Student: The target is a ribosomal L7Ae/L30e/S12e/Gadd45 family protein from Veillonella.

Target sequence: MNEDKILNLLGLAQRAGKVISGDFIVEKAIKRKEPKLVLLAGDCAANNEKKYTQLAETHQIPFHSIANKEALGTAIGKEVRVVVAVLDDGFAKAILKEIDR

Starting minibinder: PPSEAELGARIYRRLSRAPPGAPESEKARAARQGARVLRRAYATPDQAERYLDAYIELIEEQELPPEVWPGMLAVAVELVRERERRERGR

In silico complex, binder last:
Amino acid sequence: MNEDKILNLLGLAQRAGKVISGDFIVEKAIKRKEPKLVLLAGDCAANNEKKYTQLAETHQIPFHSIANKEALGTAIGKEVRVVVAVLDDGFAKAILKEIDR
Amino acid sequence: PPSEAELGARIYRRLSRAPPGAPESEKARAARQGARVLRRAYATPDQAERYLDAYIELIEEQELPPEVWPGMLAVAVELVRERERRERGR
């Protein structure tokens, strides 16, 4: 896994308009099956981890825990972010390839 | 003003010069989506070339995989516009 490359791709996806973030926004999107990939901060609270693990499993959306809240927020030019979602299949595939390295 | 087809052909040619070459289908998809973005974004031929230069530079320098190329022309346009705003404000 090359975490710096993943965060860079996430930042590019955000600039391309293919990222949403924030607890309520991402939860709503998951329930509509809109995300192609959900990324959770590795330092999130246990209730966040349980919530998004269950949501991703229920709605069959690829899900991974990476980095930390500060890194996720910084990557997309925002403040601390517990969760982000990638809406584009191309960016999602590129990020998943880096996760699986 | 150039058509989307003319802009697509130009984008496709630029993508085909960058080694290693991507699958033809990925280049075609990137050219189609990029042409729509480019046609709406530029005011002068020089702007179009600067956007295309930035697009290719971004792909090459960051070694971006073909899967993300369709979305990256919009990013290249944004980056050039940000740079040009800073130059005017300095």
């Amino acid at each position: 896994m090359n975490e710096d490359k993943i965060l860079n791709l996430l930042g590019l996806a955000q600039r391309a308009g293919k990222v949403i973030s924030g607890d309520f926004i991402v939860e709503k999107a998951i329930k509509r099956k809109e995300p192609k990939l959900v990324l959770l901060a590795g330092d999130c609270a246990a209730n966040n981890e349980k919530k998004y693990t269950q949501l991703a499993e229920t709605h069959q959306i690829p899900f991974h825990s990476i980095a930390n809240k500060e890194a996720l927020g910084t990557a997309i030019g925002k403040e601390v972010r517990v969760v982000v979602a990638v809406l584009d299949d191309g960016f999602a595939k590129a990020i998943l390839k880096e996760i699986d390295r | 003003p150039p058509s989307e087809a003319e802009l697509g052909a130009r984008i496709y040619r630029r993508l085909s010069r960058a080694p290693p070459g991507a699958p033809e289908s990925e280049k075609a998809r990137a050219a189609r989506q990029g042409a729509r973005v480019l046609r709406r974004a530029y005011a002068t031929p020089d702007q179009a070339e600067r956007y295309l230069d930035a697009y290719i530079e971004l792909i090459e320098e960051q070694e971006l995989p073909p899967e993300v190329w369709p979305g990256m022309l919009a990013v290249a346009v944004e980056l050039v516009r940000e740079r040009e705003r800073r130059e005017r404000g300095r």

Tutor: Every structure and effect here comes from comparing computed predictions of the interface, with nothing measured.

Student: In the binder, Glu67 touches target Gly90 and pairs with Lys97, Val68 and Met72 meet target Phe91, Met72 also meets target Leu12, and Glu82 pairs with target Arg15. Does E67N/V68S/M72L/E82Q retain, exceed or fall short of the starting design's predicted binding?

Tutor: It falls far short, with no reliable placement on the target. Removing two salt bridges and a hydrophobic contact could explain that, though the substitutions cannot be separated.

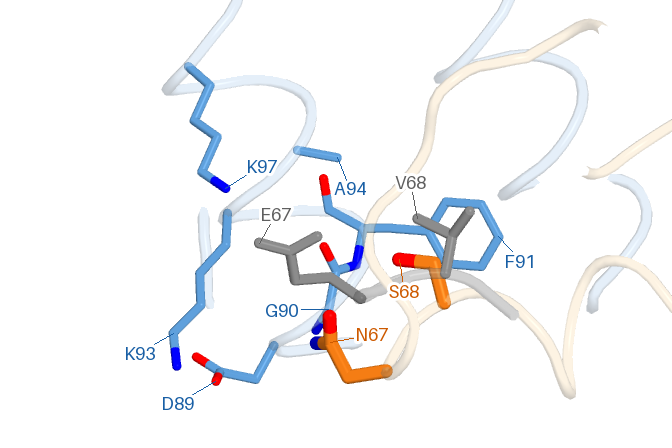
V68S/E67N is overlaid on the earlier pose near target Gly90, Phe91 and Lys97, with old side chains gray, new ones orange and target residues blue. In every panel, a dashed line is a polar contact in that particular model; the text counts only contacts that most of the models share.

Student: Does V68Y, replacing only the valine against target Phe91, help or harm?

Tutor: It harms predicted binding greatly, and no convincing complex emerges. Tyrosine may be too bulky for the space valine fills.

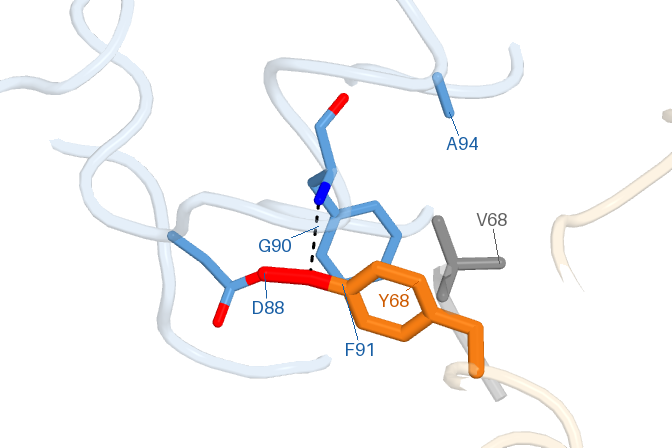
V68Y is shown with target Asp88, Gly90, Phe91 and Ala94.

Student: Which way does binding move with V68F, at that same contact?

Tutor: Sharply downward in the prediction, again without a dependable pose. Phenylalanine lacks tyrosine's hydroxyl, so the large ring is the likely problem in both.

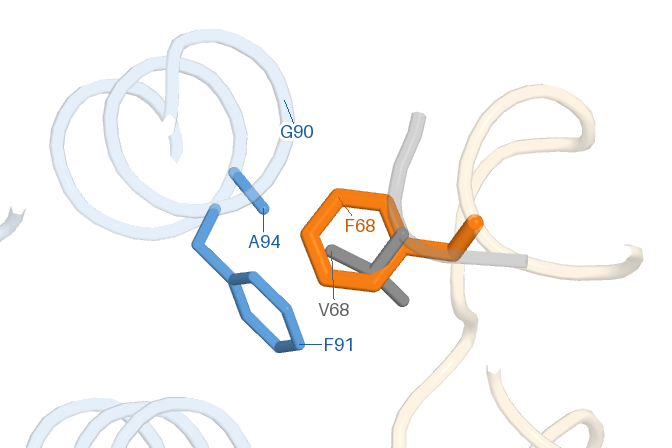
V68F is shown with target Gly90, Phe91 and Ala94.

Student: Binder Pro65 grazes target Ala94, Val75 rests on target Arg15 and Ala16, Glu78 brushes that arginine, and Glu82 pairs with it. Would P65A/V75L/E78D/E82Q bind more weakly or more strongly?

Tutor: Much more weakly, the prediction suggests, and its placement is uncertain. Three substitutions surround target Arg15, so crowding and a lost charge pair are both plausible.

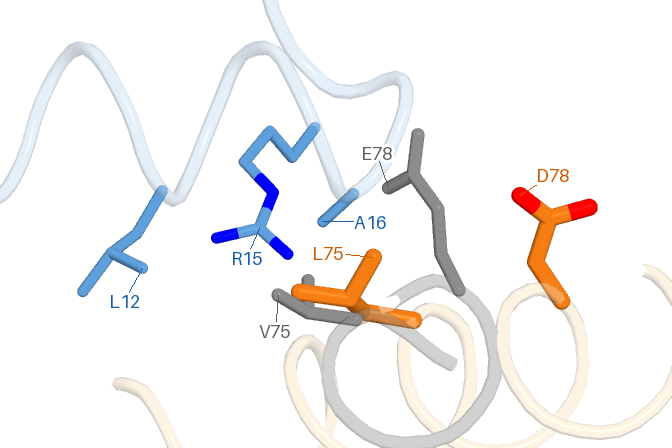
V75L/E78D is shown with target Leu12, Arg15 and Ala16.

Student: E67L/A74M replaces the glutamate contacting target Gly90 and Lys97, plus an alanine with no stable partner. If built, would it beat the incumbent, still the starting design?

Tutor: Probably not; it is predicted to fall short. Binder Leu67 lies against target Gly90, Lys93 and Lys97 but cannot form the salt bridge, and Met74 finds no lasting contact to compensate.

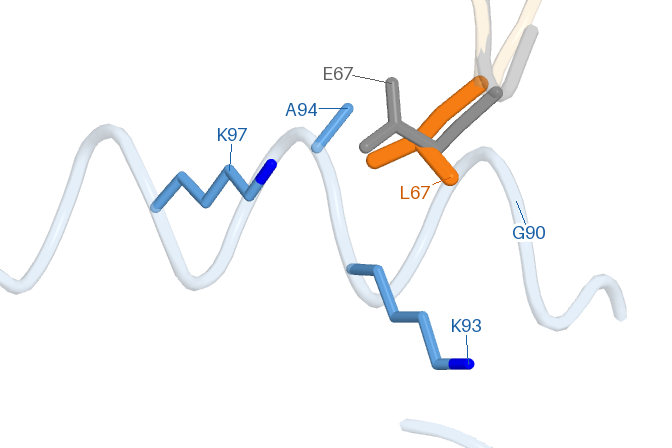
E67L is shown with target Gly90, Lys93 and Lys97.

Student: E63T/V68P/V75I/L79Y changes both interface valines, along with Glu63 and Leu79, which skim target Lys5 and Arg15 respectively. Does it match, exceed or trail the incumbent?

Tutor: Its predicted binding trails badly. The binder sits elsewhere, with Pro68 on target Leu87, Ile75 on target Ile25, Lys28, Ala29 and Arg32, and Tyr79 on target Phe24 and Ile25. That relocation suggests the original fit is spoiled, perhaps partly by proline in a helix.

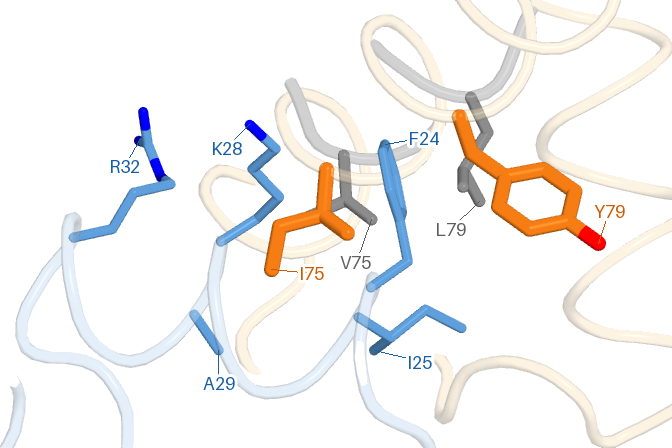
V75I/L79Y is shown near target Phe24, Ile25 and Lys28, with the old binder overlaid on the new pose.

Student: Is V75L alone, at the contact with target Arg15 and Ala16, a help or a harm?

Tutor: A large predicted harm, leaving no trustworthy pose. One extra carbon and different branching suffice, which suggests little room here.

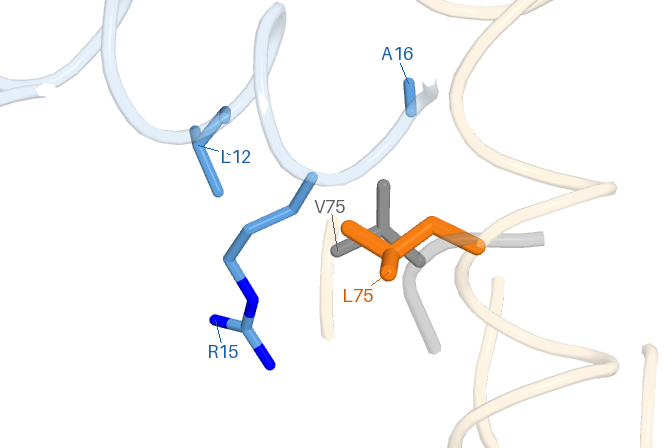
V75L is shown with target Leu12, Arg15 and Ala16.

Student: Where does binding go when V75S replaces that same valine?

Tutor: Upward, by prediction, and this mutant becomes the incumbent. Binder Ser75 touches target Leu12 and hydrogen-bonds to its backbone. Binder Ala74 now meets target Ala16, and Glu78 and Glu82 settle against target Arg15, although Met72 leaves target Leu12. A small side chain with a satisfied hydroxyl probably lets the binder's fourth helix sit closer.

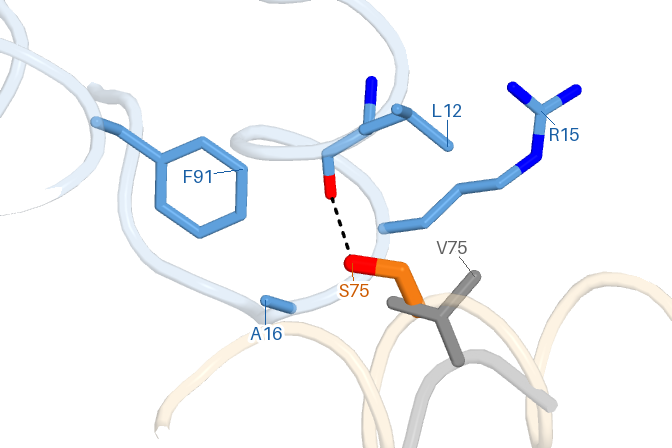
V75S is shown with target Leu12, Arg15, Ala16 and Phe91.

Student: Binder Val68 and Met72 now touch target Phe91, while Leu79 and Glu82 hold target Arg15. Would V68D/M72Q/L79N/E82P be weaker or stronger?

Tutor: Far weaker is the expectation, with no credible docking. Three hydrophobic side chains turn polar, while proline removes a salt bridge and may distort the helix. Any of these could contribute.

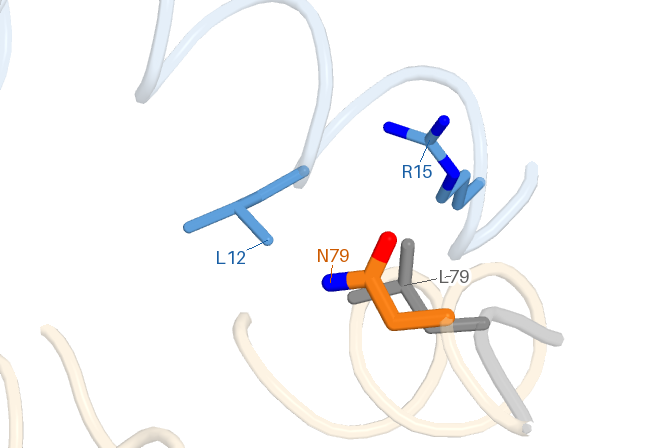
L79N is overlaid on the earlier pose beside target Leu12 and Arg15.

Student: Would L79I/E82R, changing just those two partners of target Arg15, outdo the incumbent?

Tutor: Probably not; modelled binding is weaker. The pose shifts, with Ile79 on target Arg15 and Ala16, and Arg82 hydrogen-bonding to the target's Arg15 backbone and touching Ala16 and Gly17. Binder Leu58 and Gln62 gain contacts, but Leu64 loses its own, and the salt bridges to target Arg15 and Lys97 vanish, likely outweighing the gains.

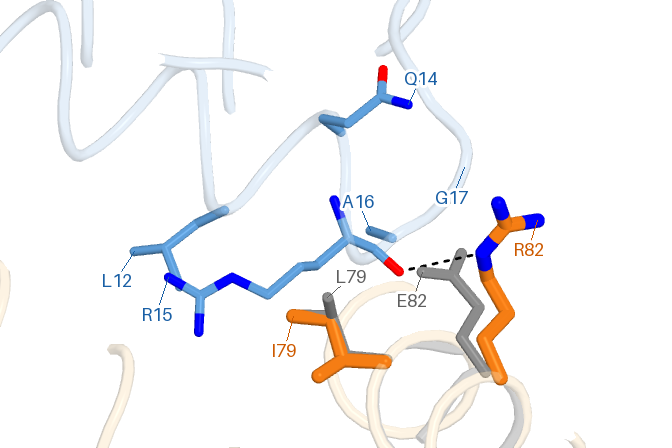
L79I/E82R is shown near target Arg15, Ala16 and Gly17, with the old binder overlaid on the new pose.

Student: Binder Ile59 has no regular target partner, and Ala74 touches target Ala16. Does I59V/A74R keep, raise or lower predicted binding?

Tutor: It lowers it greatly. Val59 stays out of contact and Arg74 still meets target Ala16, but binder Glu82 loses its packing against target Arg15. Arginine's bulk or charge may disturb that region, though Val59 could also matter.

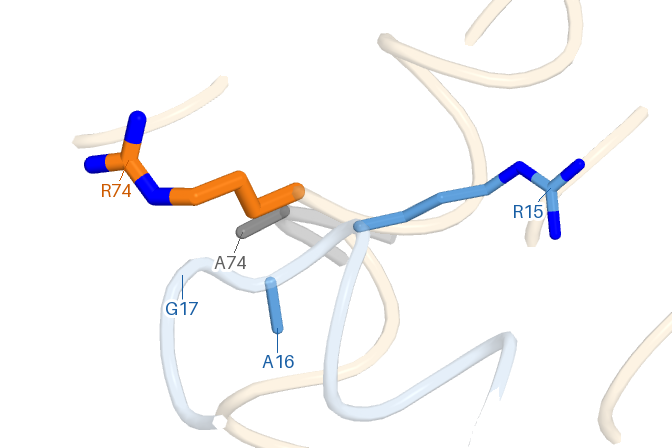
A74R is shown with target Arg15, Ala16 and Gly17.

Student: S75A/E82P replaces the serine bonded to target Leu12 and the glutamate paired with target Arg15. Does that help or hurt?

Tutor: It hurts predicted binding severely. Ala75 rests on target Arg15 and Ala16, and Met72 regains target Leu12, but Pro82 holds nothing and Glu78 slips off the arginine. The missing hydroxyl, missing charge and helical proline are all suspects.

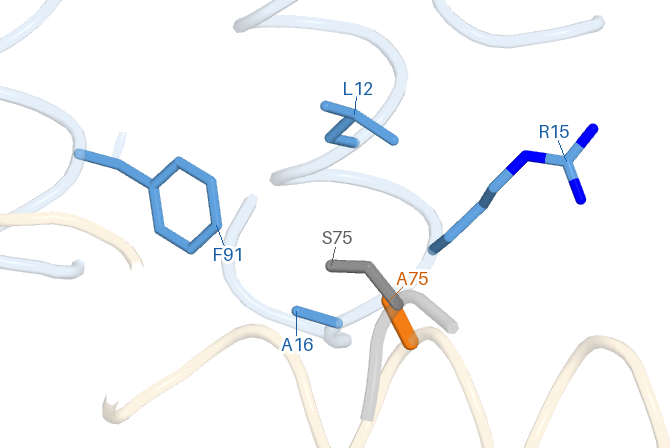
S75A is shown with target Leu12, Arg15, Ala16 and Phe91.

Student: In which direction does A74E, at the contact with target Ala16, move binding?

Tutor: Steeply downward, as computed. Glu74 still touches target Ala16, so the contacts do not explain the drop.

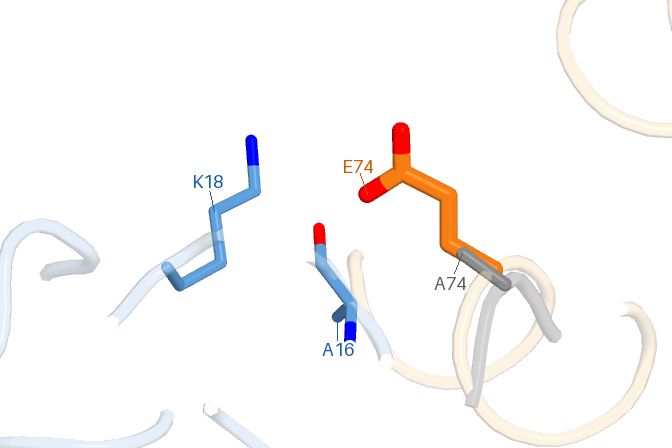
A74E is shown with target Ala16 and Lys18.

Student: Binder Glu26 and Gln33 lack stable target partners, while Leu64 touches target Leu12 and Met72 touches target Phe91. Would E26D/Q33R/L64Y/M72L weaken or strengthen binding?

Tutor: Strengthen it, the prediction says, so all four carry forward. Asp26 makes no lasting contact, while Arg33 pairs with target Asp88 despite the nearby positive charge of target Lys18. Tyr64, in a loop, hydrogen-bonds to target Asn8 and covers Leu9 and Leu12, and Leu72 spans target Leu12 and Phe91. Binder Gln62 loses its bond to target Asn8, and Glu67 leaves target Gly90. The new salt bridge and packing may both contribute.

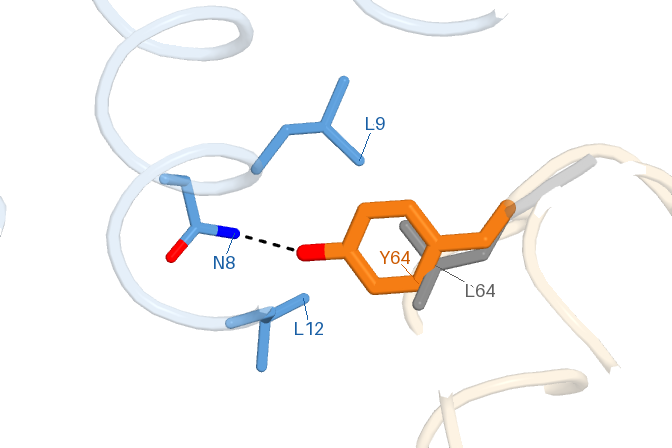
L64Y is shown with target Asn8, Leu9 and Leu12.

Student: Would S75K, replacing the serine bonded to target Leu12, beat this new incumbent?

Tutor: Probably not; it is expected to fall far short, and no clear pose appears. Like leucine, lysine seems too large for this spot.

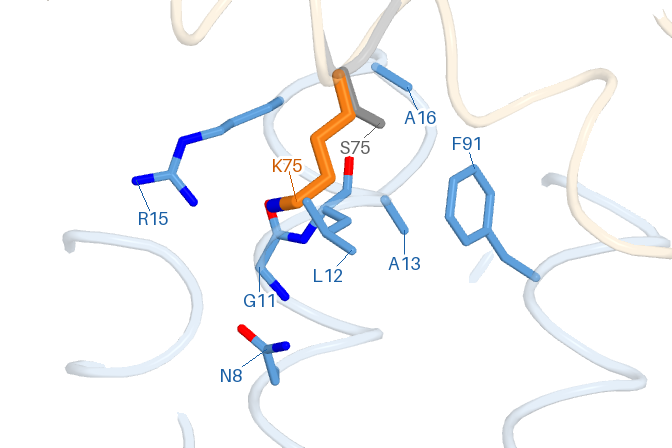
S75K is overlaid on the earlier pose near target Leu12, Arg15 and Ala16.

Student: R33Q/Y64L/L72M/S75V restores four original residues at positions now contacting target Asp88, Asn8, Leu9, Leu12 and Phe91. Does predicted binding hold, rise or fall?

Tutor: It falls a long way. Binder Gln62 and Glu67 recover their old contacts, but the bridge to target Asp88 and the backbone bond to target Leu12 disappear. Val75 returns to target Arg15 and Ala16, while binder Ala74, Glu78 and Glu82 lose packing there, consistent with valine propping the helix away.

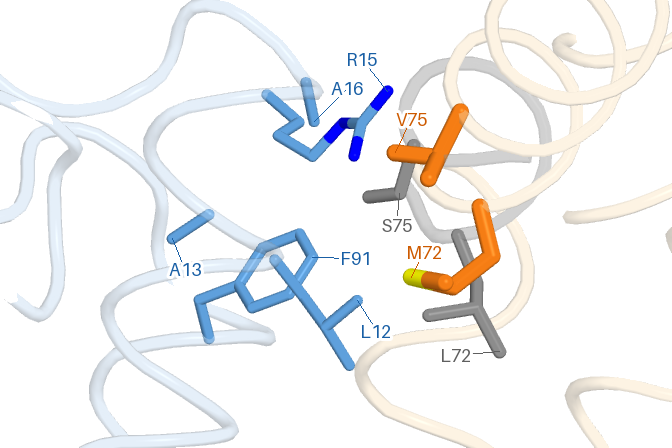
L72M/S75V is shown with target Leu12, Arg15, Ala16 and Phe91.

Student: Binder Ala74 still touches target Ala16. Which way does A74E take binding in the present incumbent?

Tutor: Downward in the prediction, though less steeply than before. The contact again survives, leaving the cause unclear. Perhaps a carboxylate is costly to shield from water there.

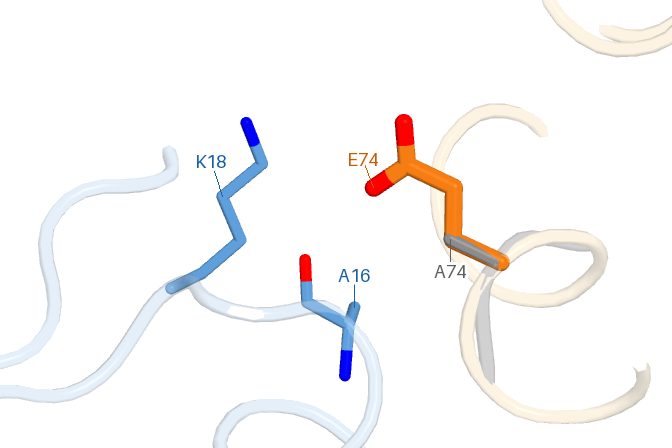
A74E is shown beside target Ala16 and Lys18.

Student: Y64N/E67K/L72M/A74V changes the tyrosine at target Asn8, the glutamate at target Lys97, the leucine across target Leu12 and Phe91, and that alanine. Weaker or stronger?

Tutor: Much weaker, by prediction, with no reliable arrangement. Binder Lys67 could repel target Lys97, but the other substitutions may share the blame.

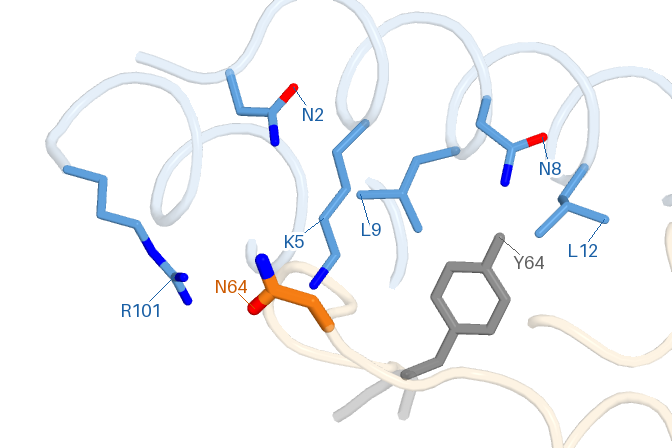
Y64N is overlaid on the earlier pose near target Asn8, Leu9 and Leu12.

Student: Binder Ala54 has no consistent target contact, while Tyr64 engages target Asn8, Leu9 and Leu12. If built, would A54R/Y64L beat the incumbent?

Tutor: Most likely yes, by a large predicted margin, and both substitutions stay. Arg54 has no stable target partner and Leu64 only grazes target Leu9 and Leu12, but Gln62 regains its hydrogen bond to target Asn8. Glutamine may be the better partner there, yet the contacts hardly explain so large a gain, and neither substitution can be credited alone.

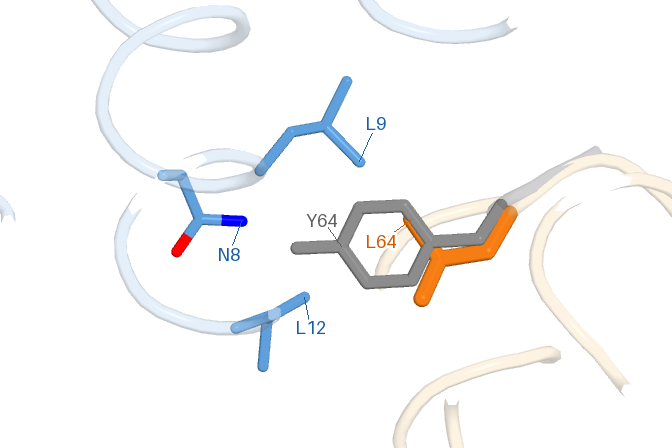
Y64L is shown with target Asn8, Leu9 and Leu12.

Student: Which design is best overall?

Tutor: That mutant, which carries E26D/Q33R/A54R/M72L/V75S relative to the start. It is predicted to bind far better than the starting design, with a confidently modelled interface.

Its sequence: PPSEAELGARIYRRLSRAPPGAPESDKARAARRGARVLRRAYATPDQAERYLDRYIELIEEQELPPEVWPGLLASAVELVRERERRERGR

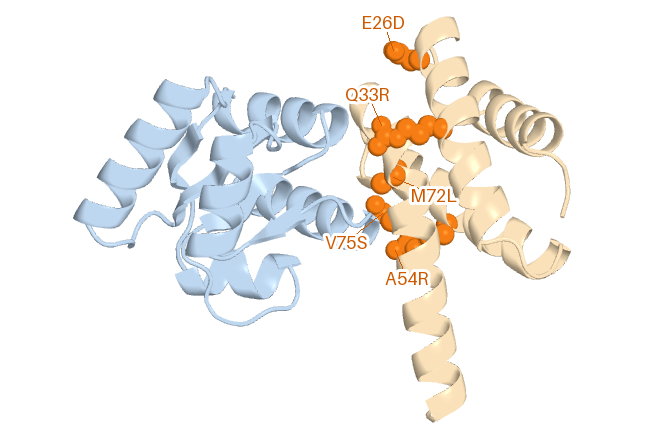
The whole final complex shows the target in pale blue and the binder in pale orange, with side chains that differ from the start as orange spheres.

Student: What does this target want from a binder?

Tutor: The predictions favor a helix lying close against target Leu12, Arg15, Ala16 and Phe91. Its middle suits small residues: binder Ser75 for the hydrogen bond to the target's Leu12 backbone, and Ala74 against target Ala16. Modest aliphatic side chains supply the packing, with binder Val68 on target Phe91, Leu58 and Leu72 on target Leu12, and Leu79 along target Arg15.

Around that center, they favor complementary polar partners: binder Glu78 and Glu82 at target Arg15, Glu67 at target Lys97, and Gln62 at target Asn8. Binder Arg33 pairs with target Asp88, though its separate worth is unknown, as is that of binder Asp26, Arg54 and Leu72.

The clearest things to avoid in the binder are aromatic rings at 68, large side chains at 75 and glutamate at 74. With less certainty, since these come in combinations, the predictions also argue against prolines in the contact helix and against giving up the acids at 67 and 82.